The target is a HEPN domain-containing protein from Candidatus Gottesmanbacteria bacterium, or possibly one domain of it.

Target sequence: MNTYIALSSLAMDLDRVSIGLYRKSYKMADRFAEEALKRRREIDGKKVKPYIVKLLGDMERSLKSADNDRKAEDTLMYSTLFQNAALAIK

Starting antibody Fv, with heavy (HC) and light (LC) chains each numbered sequentially: VH: QVQLQQSRAELARPGASVKMSCKASGYTFTSDAMQWVKQRPGQALEWIGYIVIRYGITKNNQKFKDKATLTADKSSSTAYMQLSSLTSDDSAVYYCARLYGLGDYWGQGTTLTVSS VL: DIVLTQSPAILSVTPGDSVSLSCRASQSVRSRLHWYQQRSHESPRLLITYASILLSGIPSRFSGNGSGTDFTLNINSVETEDFGMYFCQQLLSSPWTFGGGTKLEIK

Predicted structure:
């Protein structure tokens, strides 16, 4: 398994959640939220910095939120942060 | 190097409109959002809003809903803010900044002076 | 709107002193808090994101901690280039408000 690929894939899934929520395409957002949670399980917490483990947990909590406007902003943020973390490993 | 180059200082009369620019370079312009911030002399920063560049989606502070219009031109990597119905309270420095970038990605500021 | 209250408003210190700047939110912002430095006549400079993540290129004498409503920016052994304004900003709930700032000045 490649941690760069896992973080980058998670970032892409979260970007799709974000735009789905912004455009009120809620079925799309739900599908990619499920994919994000599957991708999160592929990330070994021992292979990333501790702050990333914290952000992954906060991301999981955000995906369970019913507040779609906040969730859209949150998933955009997490997508950006995890993509930057992936690039730092590469 | 990431750079945000803002347009030059503006002098305007009350009731007019101005459109200021923020040209991005050194990163993929469409990969983030751009926020805009107001700072009057000696005062705290005020968040105006953001634009999600890739999709053109905006969100404004309710205080600025009818004051500021945020747009972007992807082909020139430039974000814009138009301020309308200017009053002396609009005299300030206005900054653009990347929203979620990891680094110091603020423009140098554009000073707007509104005087009668 | 979430109000961020920074204290003290002014902090007068000698280079070499260590200081802590406070930012308190009117309701929980979890860890969605940024710290900025603004030197006189300059744009803001991001120091700390997500309450505690130090940005690349920021000196290690800066650190941040806190979550929920109480946040602290620490500066170990203040240097002459550190004098200026410090602002916090929350990014949990729109509008993404800033604190009123703390001015760090030479005693």
């Amino acid at each position: 398994m490649n941690t760069y690929i896992a973080l980058s894939s998670l970032a892409m899934d979260l970007d799709r959640v974000s735009i789905g929520l912004y455009r009120k395409s809620y079925k799309m957002a739900d599908r990619f939220a499920e994919e994000a949670l599957k991708r999160r399980r592929e990330i070994d917490g021992k292979k990333v910095k501790p702050y990333i483990v914290k952000l992954l947990g906060d991301m999981e909590r955000s995906l369970k939120s019913a507040d779609n406007d906040r969730k859209a902003e949150d998933t955009l943020m997490y997508s950006t942060l995890f993509q930057n973390a992936a690039l730092a490993i590469k | 190097q990431v750079q945000l180059q803002q347009s030059r200082a503006e002098l305007a009369r009350p009731g007019a409109s101005v459109k200021m620019s923020c040209k991005a370079s050194g990163y993929t312009f469409t990969s983030d959002a751009m926020q805009w911030v107001k700072q009057r002399p000696g005062q705290a920063l005020e968040w105006i809003g953001y634009i999600v560049i890739r999709y053109g989606i905006t969100k404004n502070n309710q205080k600025f809903k009818d004051k500021a219009t945020l747009t972007a031109d992807k082909s020139s990597s430039t974000a814009y803010m138009q301020l309308s119905s200017l009053t002396s309270d609009d005299s300030a420095v206005y900054y653009c900044a990347r929203l979620y970038g990891l680094g110091d990605y603020w423009g140098q500021g554009t000073t707007l002076t509104v005087s009668s | 709107d979430i109000v961020l209250t920074q204290s003290p408003a002014i902090l007068s210190v000698t280079p070499g002193d260590s200081v802590s700047l406070s930012c308190r939110a009117s309701q929980s912002v979890r860890s969605r808090l940024h710290w900025y430095q603004q030197r006189s006549h300059e744009s803001p400079r991001l120091l700390i994101t997500y309450a505690s993540i130090l940005l690349s290129g920021i000196p290690s004498r800066f650190s941040g901690n806190g979550s929920g409503t109480d946040f602290t920016l620490n500066i170990n052994s203040v240097e002459t280039e550190d004098f200026g304004m410090y602002f916090c900003q929350q990014l949990l709930s729109s509008p993404w408000t800033f604190g009123g700032g703390t001015k760090l000045e030479i005693k």

Every structure and outcome here is a computed prediction, and nothing has been measured.

## Mutant 1: LC Ser93Gly

Q: LC Ser93, in CDR-L3, only grazes target Arg70. What happens when glycine takes its place?

A: The substitution is predicted to diminish binding, so the starting design remains the running best. The mutant cannot be placed reliably on the target. Glycine may loosen the loop, but there are no contacts to confirm this.

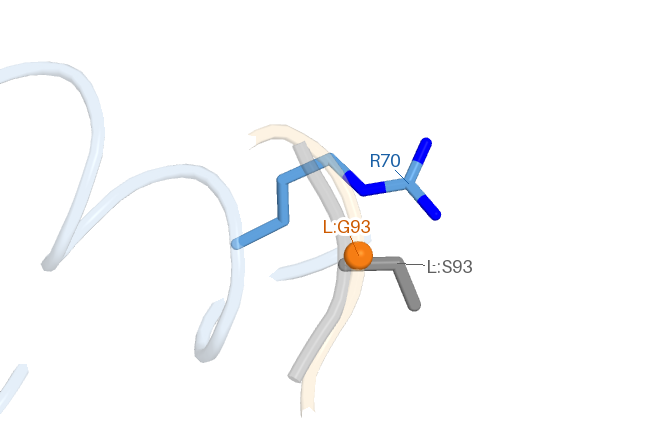
LC Ser93Gly overlaid on the earlier pose near Arg70, with the old side chain gray, the new one orange and target residues blue. Each close-up shows one of several predicted models, with close polar atoms joined by dashes; the text goes by what most predictions agree on, which may be fewer bonds.

## Mutant 2: LC Ile53Phe

Q: LC Ile53, in CDR-L2, rests against target Tyr51. How does an aromatic ring fare here?

A: It scores below the running best and is dropped. The binding geometry becomes uncertain. Phenylalanine is also hydrophobic, but its longer, flat side chain may fit less well than branched isoleucine.

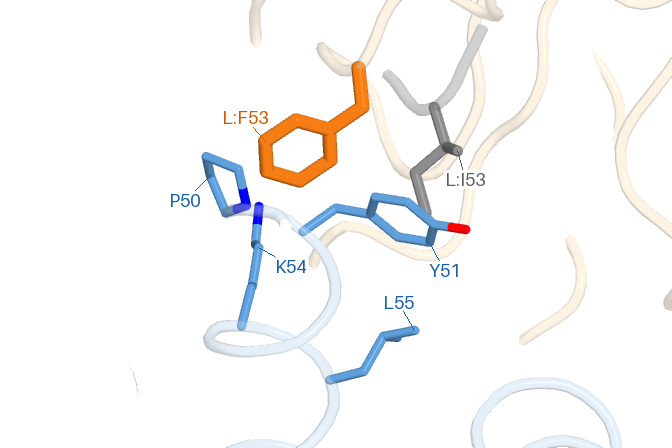
LC Ile53Phe with target Pro50, Tyr51, Lys54 and Leu55.

## Mutant 3: HC Leu99Trp

Q: HC Leu99, in CDR-H3, makes no lasting contact with the target. What does tryptophan do in its place?

A: It is expected to hurt, and leucine stays. No dependable model of the complex emerges. The large ring might displace the loop that presents HC Tyr100 and Leu102 to the target.

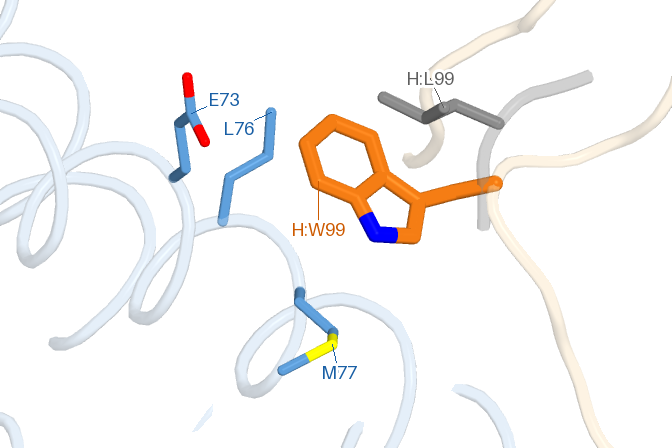
HC Leu99Trp with target Glu73, Leu76 and Met77.

## Mutant 4: LC Leu92Gly

Q: LC Leu92, in CDR-L3, lies against target Arg70. What follows from removing its side chain?

A: The substitution is predicted to boost binding, and this mutant becomes the running best. Gly92 only brushes Arg70, while LC Arg30 now sits near that like-charged residue. HC Tyr55 gains contact with target Asp15 and HC Ile57 with target Ile19, though HC Val52 leaves target Tyr22. These distant changes suggest that removing bulk lets the whole antibody settle differently.

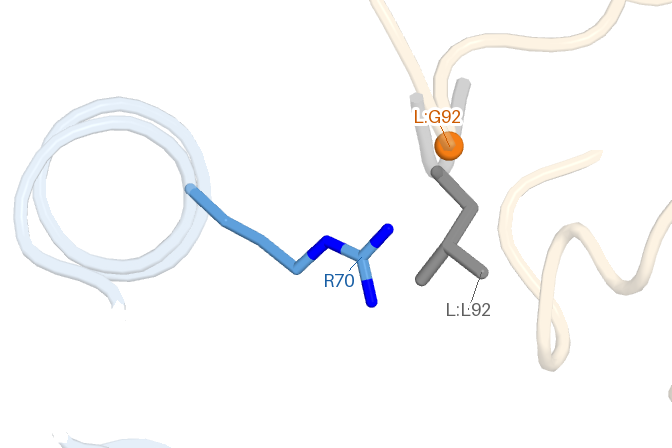
LC Leu92Gly beside target Arg70.

## Mutant 5: LC Ile53Phe

Q: With Gly92 in place, LC Ile53 touches both Tyr51 and Leu55 of the target. How does phenylalanine do in this setting?

A: Again it scores below the running best and is not kept. The ring retains target Tyr51 but loses target Leu55. LC Tyr50 gains contact with target Lys54, and LC Arg32 comes near the like charge of target Arg70. Both attempts suggest that isoleucine's shape suits this hydrophobic patch better.

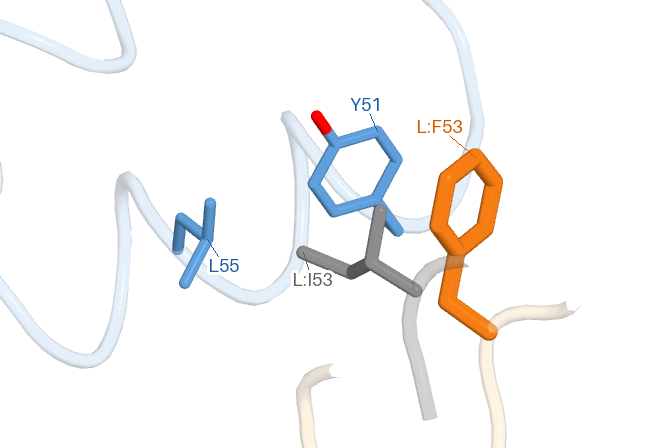
LC Ile53Phe with target Tyr51 and Leu55.

## Mutant 6: LC Arg30Ser

Q: LC Arg30, in CDR-L1, forms a salt bridge with target Asp74 but also lies against positively charged target Arg70. What is the net effect of a small, neutral serine?

A: Predicted binding is diminished, so arginine stays. Ser30 has no stable hold on the target. LC Ser31 gains a hydrogen bond to target Lys54, while LC Arg32 ends up near Arg70. The salt bridge and packing of Arg30 probably outweigh its repulsion.

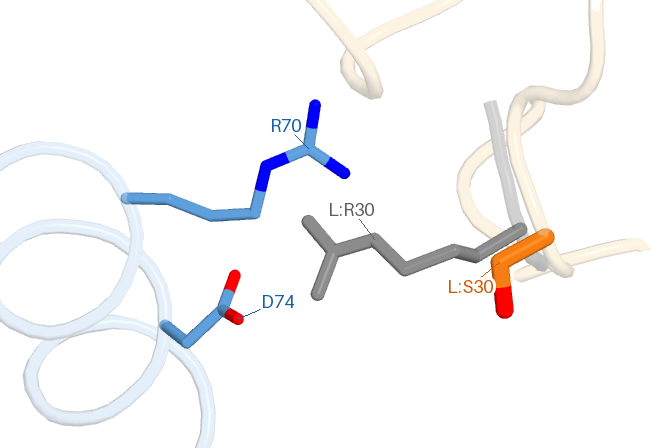
LC Arg30Ser with target Arg70 and Asp74.

## Mutant 7: HC Ile57Val

Q: HC Ile57, in CDR-H2, touches target Ile19 and Tyr22. How does valine, one carbon smaller, compare?

A: The trim is expected to hurt and is set aside. Val57 keeps Tyr22 but no longer reaches Ile19, and HC Tyr55 stops pressing against target Asp15. HC Val52 regains Tyr22, LC Ser31 bonds to target Lys54, and LC Arg32 nears target Arg70. Isoleucine's extra carbon likely helps it span both hydrophobic partners.

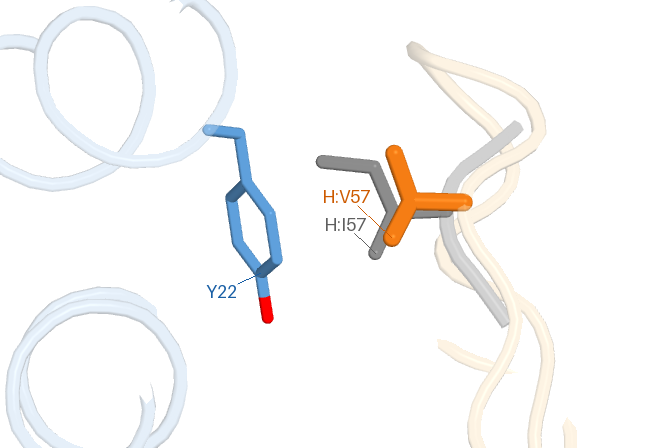
HC Ile57Val beside target Tyr22, with the old binder overlaid on the new pose.

## Mutant 8: HC Leu99Ile

Q: HC Leu99 still has no persistent target contact. What comes of substituting its isomer, isoleucine?

A: This mutant scores above the running best and replaces it. Ile99 does not engage the target either, so contacts do not explain the gain. Branching nearer the backbone may steady CDR-H3 without the bulk of tryptophan.

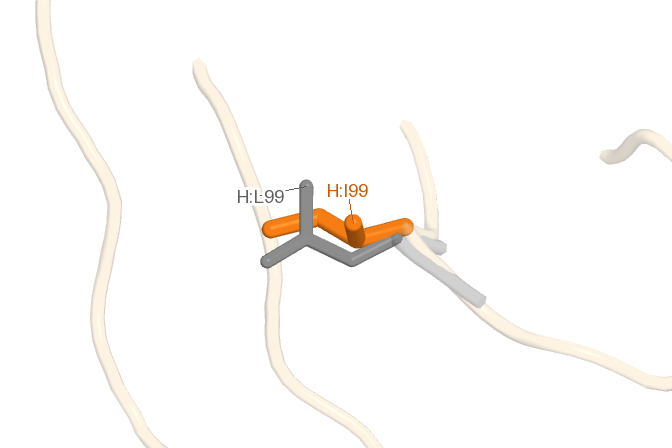
HC Leu99Ile, with no target residue close enough to draw.

## Mutant 9: HC Tyr50Met

Q: HC Tyr50, in CDR-H2, hydrogen-bonds to target Tyr22 and Glu73 and also leans on Glu73. What happens with methionine?

A: It is predicted to diminish binding sharply, and tyrosine stays. The mutant's position on the target becomes uncertain. Flexible methionine offers neither a ring nor a hydroxyl, and either loss could matter.

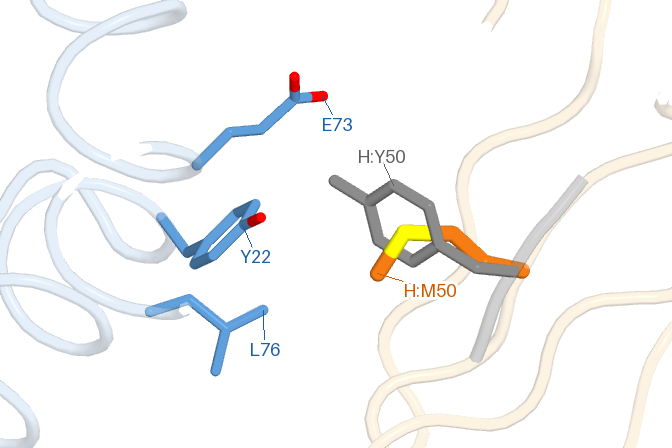
HC Tyr50Met overlaid on the earlier pose, with target Tyr22, Glu73 and Leu76.

## Mutant 10: HC Tyr55Phe

Q: HC Tyr55, in CDR-H2, hydrogen-bonds to target Asp15 and lies against both Asp15 and target Ile19. What does removing its hydroxyl do?

A: Predicted binding is about the same, and the running best is unchanged. Phe55 gives up Asp15, keeps Ile19 and picks up target Arg23. HC Arg54 takes over from HC Ile57 against Ile19, HC Val52 trades target Leu76 for Tyr22, and LC Ser31 bonds to target Lys54. The new contacts seem to offset the lost ones.

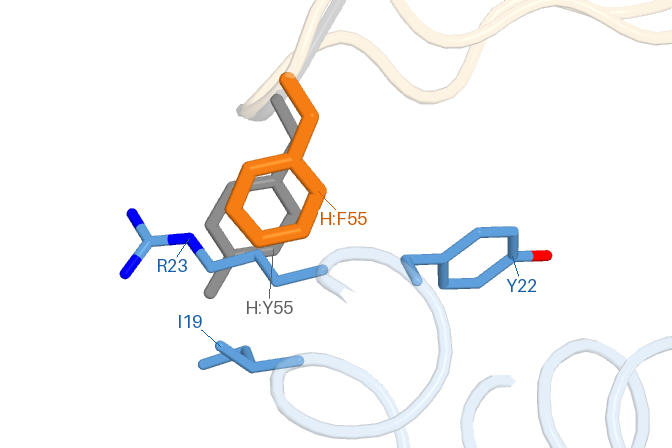
HC Tyr55Phe with target Ile19, Tyr22 and Arg23, the old binder overlaid on the new pose.

## Mutant 11: LC Tyr50Arg

Q: LC Tyr50, in CDR-L2, nestles among target Lys54, Leu55, Asp58 and Met77 and hydrogen-bonds to target Asp58 and Tyr78. How does arginine fare?

A: It scores far below the running best and is discarded. No trustworthy pose is found. Arginine could in principle pair with Asp58, but it probably fills this partly hydrophobic site poorly and brings positive charge near Lys54.

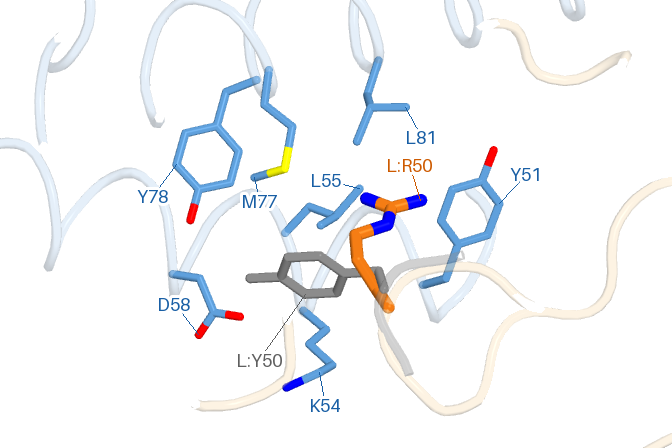
LC Tyr50Arg overlaid on the earlier pose, with target Tyr51, Lys54, Leu55, Asp58, Met77, Tyr78 and Leu81.

## Mutant 12: LC Leu55Ala

Q: LC Leu55, in CDR-L2, has no regular partner on the target. What does shortening it to alanine do?

A: The substitution is expected to help and joins the running best. Ala55 also stays clear of the target, so the contacts offer no explanation. A smaller side chain might let the neighbouring loops sit more comfortably.

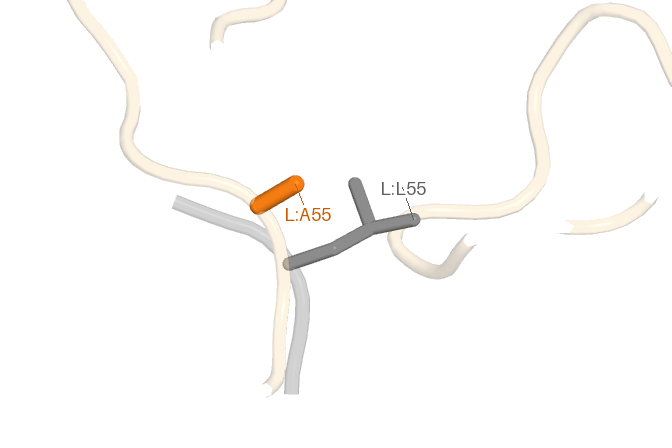
LC Leu55Ala, with no target residue near enough to show.

## Mutant 13: LC Gly92Tyr

Q: LC Gly92 just skims target Arg70. What is the effect of a tyrosine here?

A: Predicted binding is greatly diminished, and glycine stays. Yet Tyr92 lies against Arg70 and forms a backbone hydrogen bond with it, so added contacts need not mean a better design. Glycine has outscored both leucine and tyrosine, suggesting that this position needs room or backbone freedom.

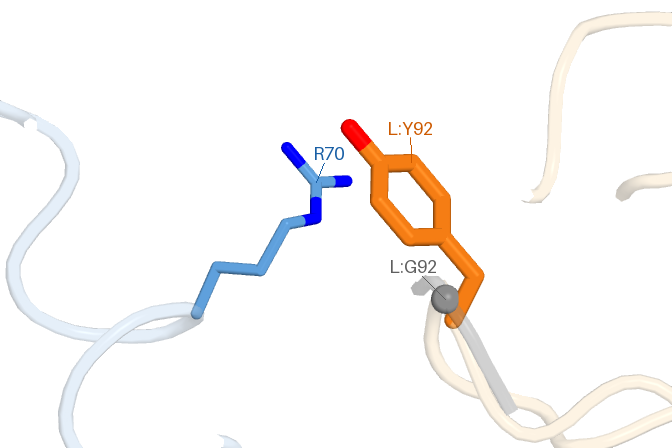
LC Gly92Tyr beside target Arg70.

## Mutant 14: HC Asp104Ser

Q: HC Asp104, in CDR-H3, makes no sustained target contact. What happens when serine removes its negative charge?

A: The substitution is predicted to boost binding and is carried forward. Ser104 does not hold the target either. The effect may come through loop shape or overall charge, but the contacts leave this open.

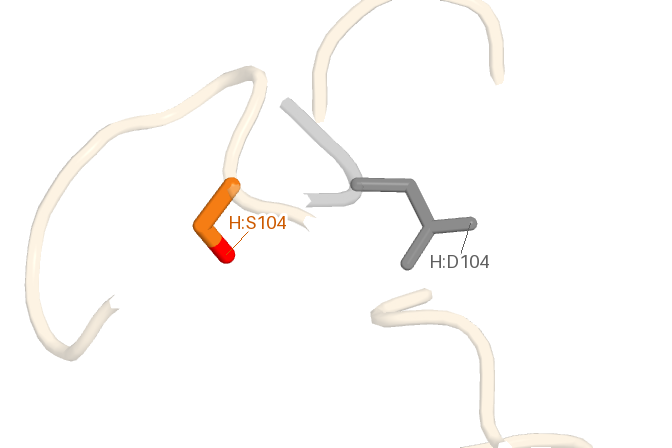
HC Asp104Ser, with the old binder overlaid on the new pose and no target residue close enough to draw.

## Mutant 15: LC Arg30Gly

Q: LC Arg30 still pairs with target Asp74 while lying against like-charged target Arg70. How does glycine compare?

A: It scores below the running best and is not adopted. Gly30 loses both partners, and LC Arg32 comes near Arg70. HC Tyr100 gains a backbone hydrogen bond to target Asn84, and HC Leu102 shifts from target Leu81 to Asn84. As with serine, losing the salt bridge and packing is the likely cost.

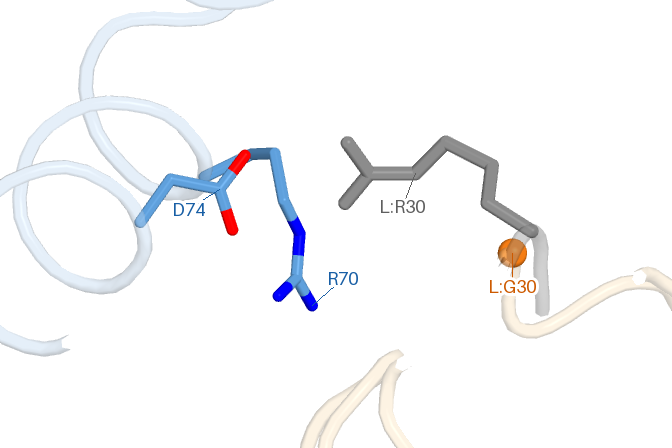
LC Arg30Gly with target Arg70 and Asp74.

## The resulting design

The overall best is mutant 14, which carries LC Leu92Gly, LC Leu55Ala, HC Leu99Ile and HC Asp104Ser. It scores far above the starting design, and its interface is modelled with confidence.

Final sequence: VH: QVQLQQSRAELARPGASVKMSCKASGYTFTSDAMQWVKQRPGQALEWIGYIVIRYGITKNNQKFKDKATLTADKSSSTAYMQLSSLTSDDSAVYYCARIYGLGSYWGQGTTLTVSS VL: DIVLTQSPAILSVTPGDSVSLSCRASQSVRSRLHWYQQRSHESPRLLITYASILASGIPSRFSGNGSGTDFTLNINSVETEDFGMYFCQQLGSSPWTFGGGTKLEIK

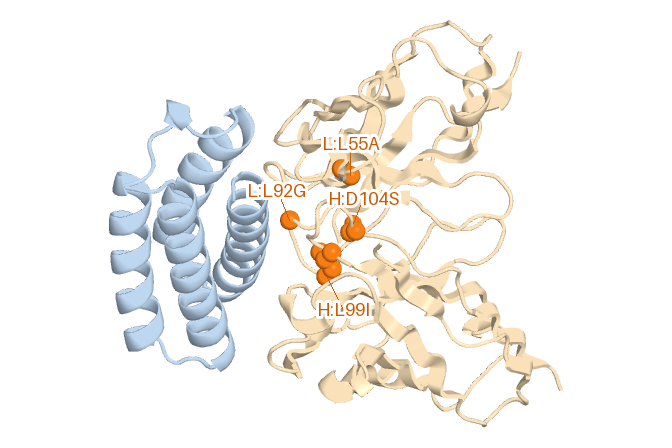
The whole final complex, with the target pale blue, the binder pale orange and the side chains that differ from the start as orange spheres.

## What this target wants

The predictions favor tyrosine at both HC 50 and LC 50, each combining ring packing with hydrogen bonds. The first engages target Tyr22 and Glu73, and the second the site around target Asp58, Met77 and Tyr78.

They favor isoleucine at HC 57, against target Ile19 and Tyr22, and at LC 53, against target Tyr51. Either tyrosine or phenylalanine serves at HC 55. HC Tyr100 and Leu102, though never varied, cover target Leu76, Met77, Thr80 and Leu81.

Positive side chains meet the target's acids in the model: HC Arg54 at Asp15, HC Lys59 at Glu73, and LC Arg30 and Arg32 at Asp74. Only Arg30 is tested, and it appears worth keeping despite nearby target Arg70.

The predicted gains come from residues that end up touching the target little or not at all: glycine at LC 92, alanine at LC 55, isoleucine at HC 99 and serine at HC 104. The predictions argue against bulk at LC 92, tryptophan at HC 99, phenylalanine at LC 53, glycine at LC 93, shortening HC Ile57 or LC Arg30, and giving up either Tyr50.